The target was the DUF2018 domain protein from Campylobacter.

Target sequence: MIFDDIFGGEPRDKFFDIVYNANRNIVENEIENLFIELVALRELAESSGITQTQIDSFKALNPQAIKDGLNDIYIDITGKILTQNE

Starting minibinder sequence: PSLKELKEKLQKVVKKGVEIIKKDAKAAGNEAAFARIDEAEASRLKLVDKVDKINPEDVKQVVFMQLYATYRRYVKGGDPDAFILKLVDVFNQ

Predicted complex (target, then binder):
């Protein structure tokens, strides 16, 4: 796969390598930002009538979309941590 | 290859990558994404500026990953594998 051949590994593996070696405060802030985003999305989804059954169905029916989205998050957060680290 | 040479190569890759992303996004009807693609370019160039202060291999790997993800996100129906292979060619000359 392109990630192994070109990047030397999967985004997940790079993310955790960076997290375990980065400044603790930077990592904590970025994780908290993700939790804040999740809380906001949950509130908006519920107020729009989206149910947990719909969410579970999406995850079950769209494994590639979940994999791609997860990789995007790993890559985005890794980049933010690296950019702030000195 | 010196750190200065690596920084210059990565700057070239980011700029060329963004050029291709914009071209292909426009062809796919997503010119509305240009502002976000410009933000991505600035962020990637900021990371490249750090190549002499953090692990240069990490910077290289993450910059390529970021460009791949940006292409996949904004070029619906595109081929991000082909895109990234073009950028590997640009990086190597």
């Amino acid at each position: 796969m392109i990630f192994d051949d070109i990047f030397g590994g999967e985004p997940r593996d790079k993310f955790f390598d960076i997290v375990y070696n980065a400044n603790r405060n930077i990592v904590e802030n970025e994780i908290e930002n993700l939790f804040i985003e999740l809380v906001a999305l949950r509130e908006l989804a519920e107020s729009s009538g989206i149910t947990q059954t719909q969410i579970d169905s999406f995850k079950a029916l769209n494994p590639q979309a979940i994999k791609d989205g997860l990789n995007d998050i790993y890559i985005d957060i890794t980049g933010k941590i690296l950019t702030q680290n000195e | 290859p010196s750190l200065k040479e690596l920084k210059e190569k990565l700057q070239k890759v980011v700029k060329k990558g963004v050029e291709i992303i914009k071209k292909d996004a426009k062809a796919a009807g997503n010119e509305a994404a240009f502002a976000r693609i410009d933000e991505a370019e600035a962020s990637r160039l900021k990371l490249v500026d750090k190549v002499d202060k953090i692990n240069p291999e990490d910077v290289k790997q993450v910059v390529f990953m970021q460009l791949y993800a940006t292409y996949r996100r904004y070029v619906k129906g595109g081929d991000p594998d082909a895109f990234i292979l073009k950028l590997v060619d640009v990086f190597n000359q």

All structures and binding effects were predicted by computation; none was measured experimentally.

The starting binder, serving as the template, received A35->E and S43->E, and predicted binding was essentially unchanged. Neither helix 2 position touched the target consistently before or after, which probably explains why the added charges were tolerated. The edits were not kept.

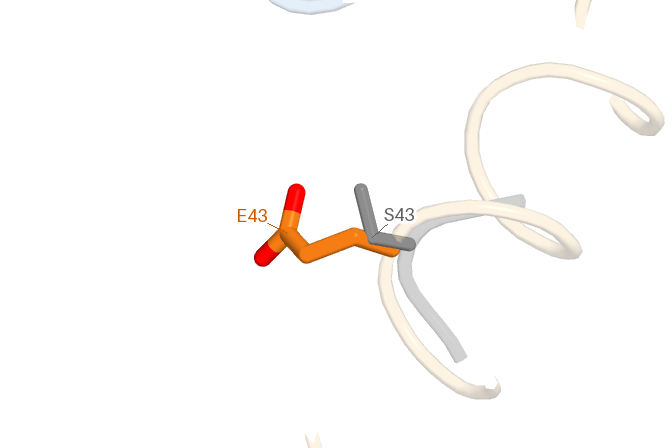
S43->E, with no target residue nearby; close-ups show old side chains in gray, new ones in orange and target residues in blue. These views use one predicted model apiece and draw its polar contacts as dashes; the text counts only contacts that most of the models share.

K50->N, Q61->E, Q66->K and I84->V together greatly reduced predicted binding. In the template, binder K50 formed a salt bridge with target E86, Q61 hydrogen-bonded to target K14, Q66 lay against target I75, and I84 met target I2 and F7. The variant could not be placed reliably, so its contacts were unknown.

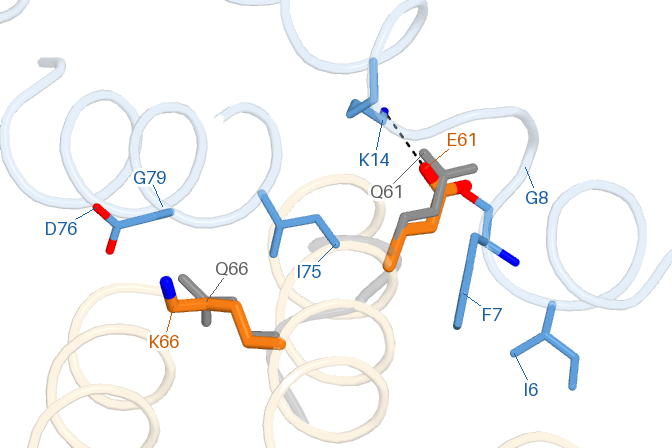
Q61->E and Q66->K near target F7, K14 and I75.

For L47->I, D58->N, F64->L and M65->L, the predicted effect was strongly negative. Binder residue 47 shifted from target L82 to G79, and neutral N58 made a hydrogen bond to target K14 in place of a salt bridge. Both new helix 3 leucines still reached target F7, but L65 exchanged target K14 for F3. A looser hold on target K14 and L82 may have contributed.

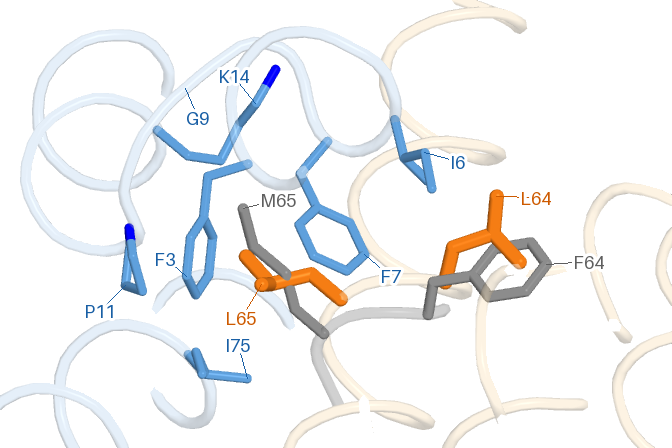
M65->L and F64->L near target F3, F7, K14 and I75.

A variant with K46->I, K50->E, V62->M and D81->E had reduced predicted binding. On helix 2, binder residue 46 lost target T83, while E50 put a negative charge beside target E86, plausibly turning attraction into repulsion. Binder M62 gained target I75 and G79 but lost K14, and E81 stayed against target I2.

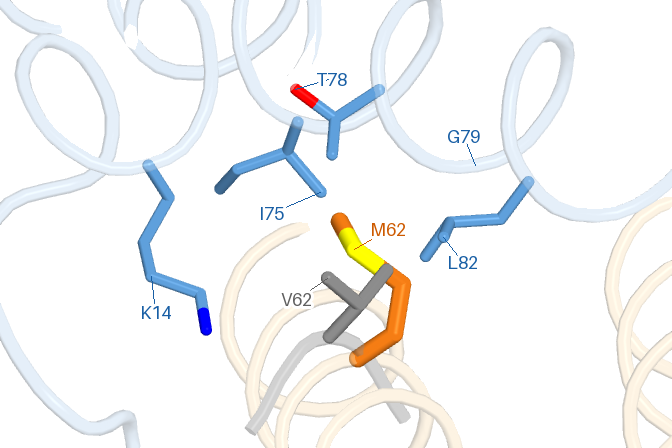
V62->M among target K14, I75, T78, G79 and L82.

A69->K and K86->R improved predicted binding. The small binder A69, on helix 3, had only grazed target D72 and I75. Lysine lay along both and formed a salt bridge with target D76, its long hydrocarbon stem and positive tip suiting an isoleucine flanked by acids. Binder residue 86 made no lasting contact in either form, so K69 was the likelier cause, though it was not tested alone. This variant became the template.

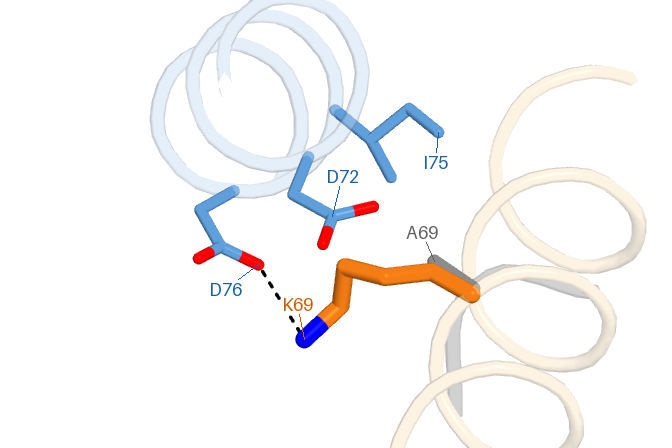
A69->K beside target D72, I75 and D76.

The predicted effect of K50->F, Q61->E, V62->A and R72->F was strongly negative, and no dependable binding arrangement emerged. Binder R72 had formed salt bridges with target D68 and D72, which phenylalanine cannot make. Alanine also offered less bulk where binder V62 had met target K14, T78 and L82. Either loss could have mattered, as could the other edits.

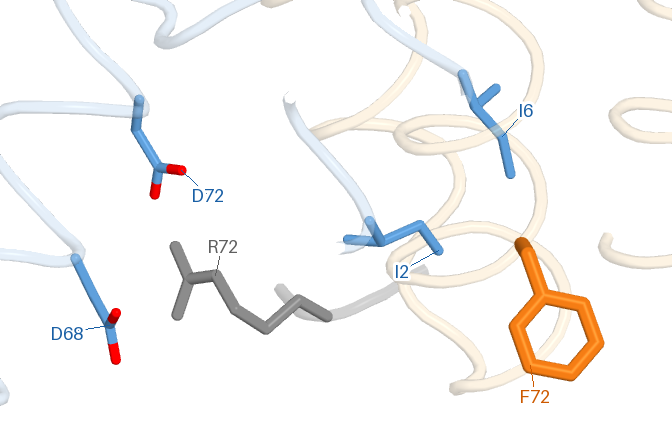
R72->F, overlaid on the template's pose, near target D68 and D72.

With L47->D, Q66->Y, D81->W and I84->L, predicted binding was sharply reduced. Binder D47 lacked leucine's contact with target L82, a nonpolar partner ill suited to a carboxylate. Binder Y66 left target I75 and hydrogen-bonded to the backbone of target D76 and K80. On helix 4, neither W81 nor L84 retained target I2. The new bonds apparently did not make up for the lost hydrophobic packing.

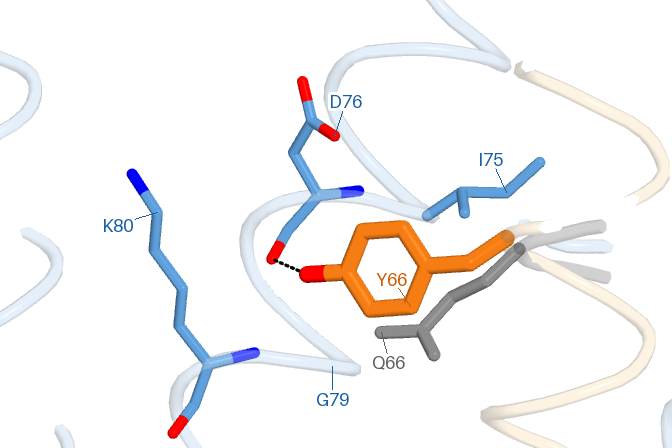
Q66->Y near target I75, D76, G79 and K80.

Combining L47->S, M65->F, K69->E and V88->A had a large negative predicted effect. Binder E69 gave up the salt bridge to target D76 and sat near the similarly charged target D72, while S47 only skimmed target L82. Binder F65 kept methionine's partners and added target F3 and E10, and A88 still met target I6. Charge reversal and thinner packing at position 47 were plausible causes.

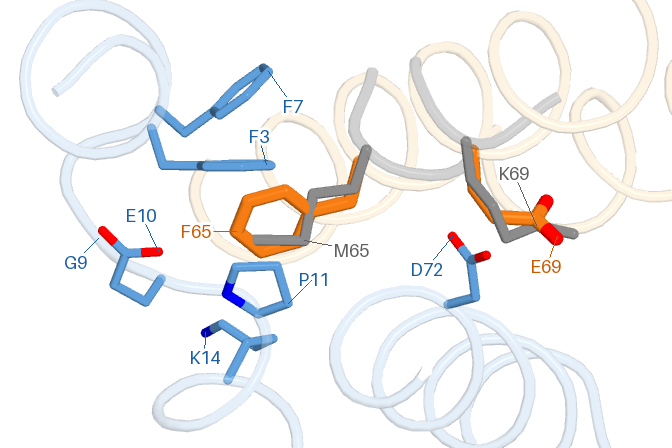
M65->F and K69->E near target F3, F7, E10 and D72.

D58->T, Q61->E, F64->Q and R72->M left predicted binding much reduced. Binder T58 lost the salt bridge to target K14, and M72 lost those to target D68 and D72. Binder Q64 still touched target I6 and F7, but brought a polar amide to these hydrophobic residues. A new salt bridge from binder E61 to target K14 was seemingly too little compensation.

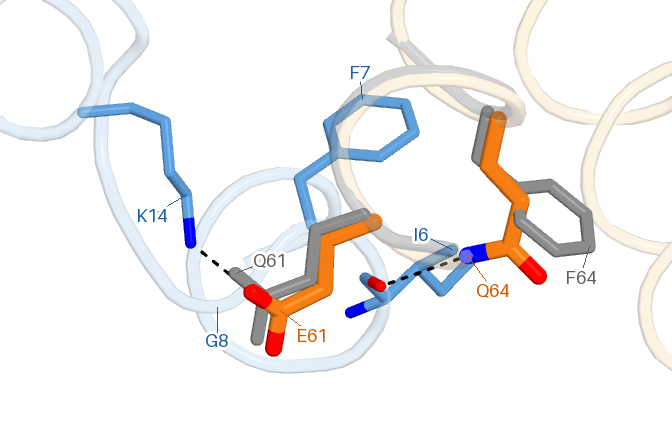
Q61->E and F64->Q beside target I6, F7, G8 and K14.

For P1->M, R36->L, A40->S and Q66->L, the predicted effect was positive. Of these binder positions, only 66 steadily touched the target, resting against target I75 before and after. Leucine may have matched that nonpolar side chain better than glutamine, but no new contact explained the gain and the edit was not isolated. All four edits entered the template.

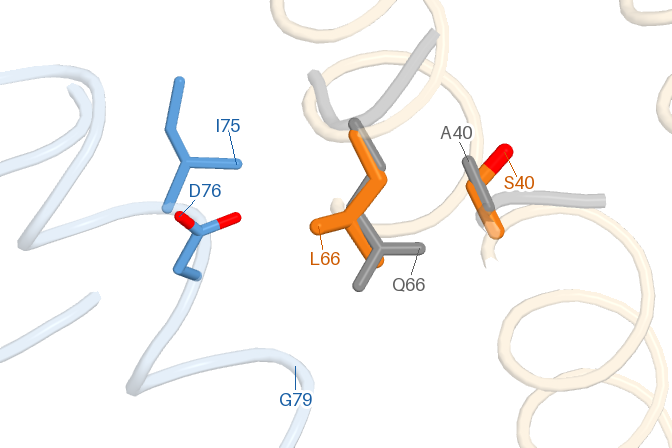
Q66->L and A40->S with target I75, D76 and G79.

The helix 2 edits K46->F and L47->Q greatly reduced predicted binding and left the binder's placement uncertain. Binder K46 had only brushed target T83, whereas L47 had rested against target L82. A polar glutamine may have spoiled that leucine pairing, although the bulky phenylalanine could also have interfered.

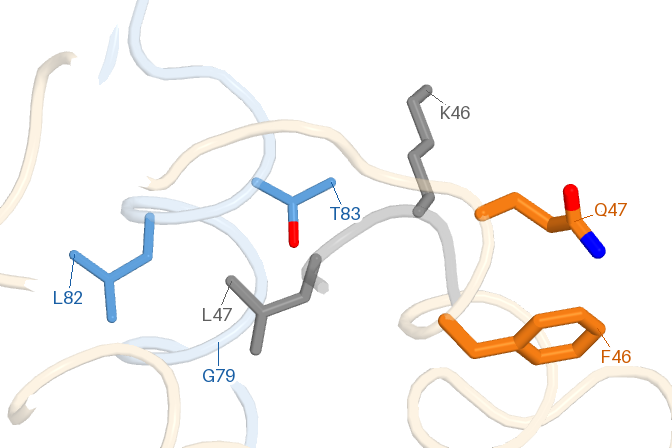
L47->Q and K46->F, overlaid on the template's pose, near target G79, L82 and T83.

On helix 3, L66->P and Y68->R had a strongly negative predicted effect. Binder L66 had contacted target I75, and Y68 target F7; the variant gave no trustworthy complex for comparison. Proline may have distorted the helix, and arginine replaced an aromatic ring with a charge beside a hydrophobic patch.

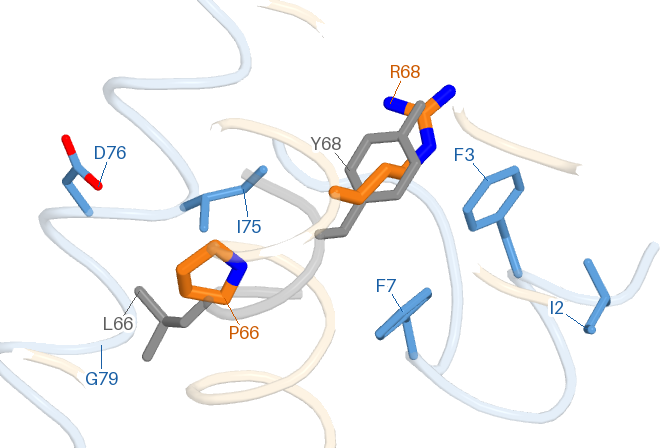
Y68->R and L66->P near target I2, F3, F7 and I75.

After L47->V, K53->M, M65->S and L66->R, predicted binding was heavily reduced, and the new contacts could not be assigned. Binder K53 had scarcely reached target E86, but L47 had met target L82, M65 had spanned target F7, K14 and I75, and L66 had also touched target I75. Shortening or charging these hydrophobic side chains probably removed useful packing.

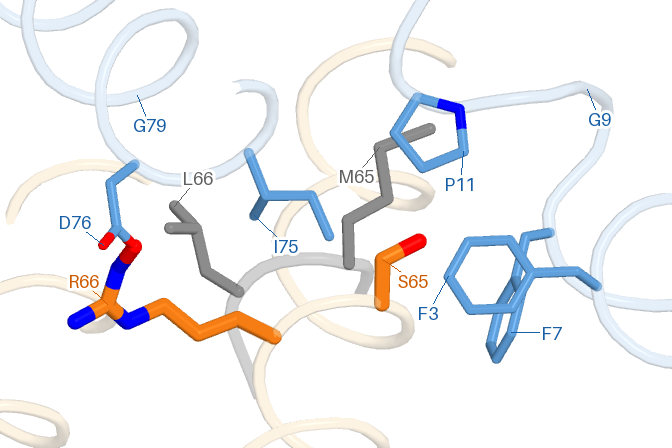
M65->S and L66->R near target F7, P11 and I75.

K12->R, K46->A, K76->P and L87->A had a roughly neutral predicted effect. Binder residue 46 grazed target T83 as either lysine or alanine, and the other edited positions had no persistent contact. Binder I84 regained target F7 without evident benefit, and the template was retained.

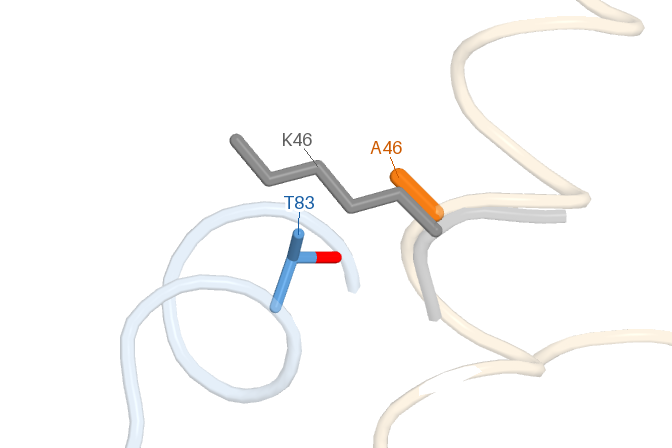
K46->A beside target T83.

The variant carrying K50->S, M65->Y, L66->Y and V88->F showed a large reduction in predicted binding. Binder S50 hydrogen-bonded to target E86, but lacked lysine's salt bridge there and its bond to the target N85 backbone. Binder Y65 gained target P11 and N71 while losing K14, Y66 hardly reached target I75, and F88 remained on target I6. Binder Q61 and V62 also lost interactions with target K14, suggesting that the larger rings disturbed the seating of helix 3.

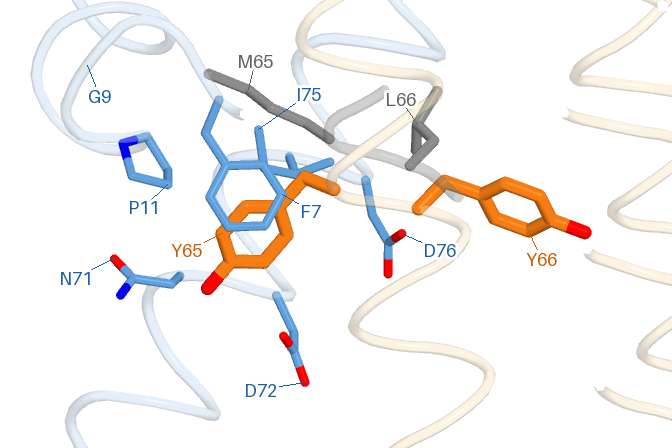
M65->Y and L66->Y near target F7, P11, N71 and I75.

R44->T, K46->A, I54->V and K76->P improved predicted binding and were carried forward. Binder T44 lost a marginal contact with target D76, and the shorter loop residue V54 kept target N85 but released L82. Binder A46 still grazed target T83, and P76 made no steady contact. Elsewhere, binder M65 regained target P11 and R73 reached target D72. K46->A and K76->P had appeared in a neutral variant, which hinted at a role for the other two edits, though their own contacts did not explain the gain.

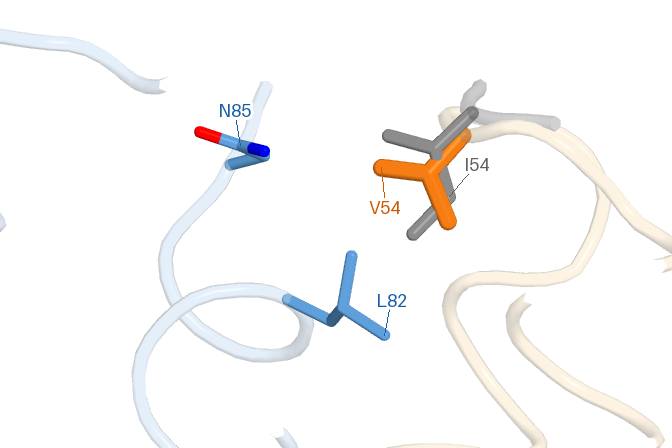
I54->V beside target L82 and N85.

This variant was the best overall, with predicted binding greatly improved over the start and a confidently modelled interface. It carried P1->M, R36->L, A40->S, R44->T, K46->A, I54->V, Q66->L, A69->K, K76->P and K86->R.

Final sequence: MSLKELKEKLQKVVKKGVEIIKKDAKAAGNEAAFALIDESEASTLALVDKVDKVNPEDVKQVVFMLLYKTYRRYVPGGDPDAFILRLVDVFNQ

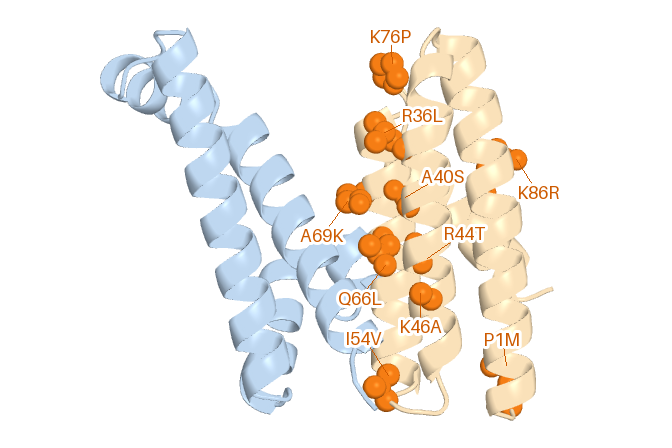
The final complex, with the target in pale blue, the binder in pale orange and side chains that differ from the start as orange spheres.

The predictions favored a hydrophobic face on binder helix 3: V62 against target T78 and L82, flexible M65 between target F7 and I75, L66 on target I75, and aromatic F64 and Y68 around target F7. Binder L47 extended this face to target L82, while I84, L85 and V88 covered target I2 and I6. Complementary polar groups bordered it, with binder D58 and Q61 at target K14, K50 at the target N85 backbone, and positive K69, R72 and R73 facing the target's acidic D68, D72 and D76.

Because edits came in groups, individual preferences remained inferences. The predictions disfavored variants with acids at binder positions 50 or 69, neutral residues at 58 or 72, replacements for L47 or M65, or proline, tyrosine or a positive charge at 66.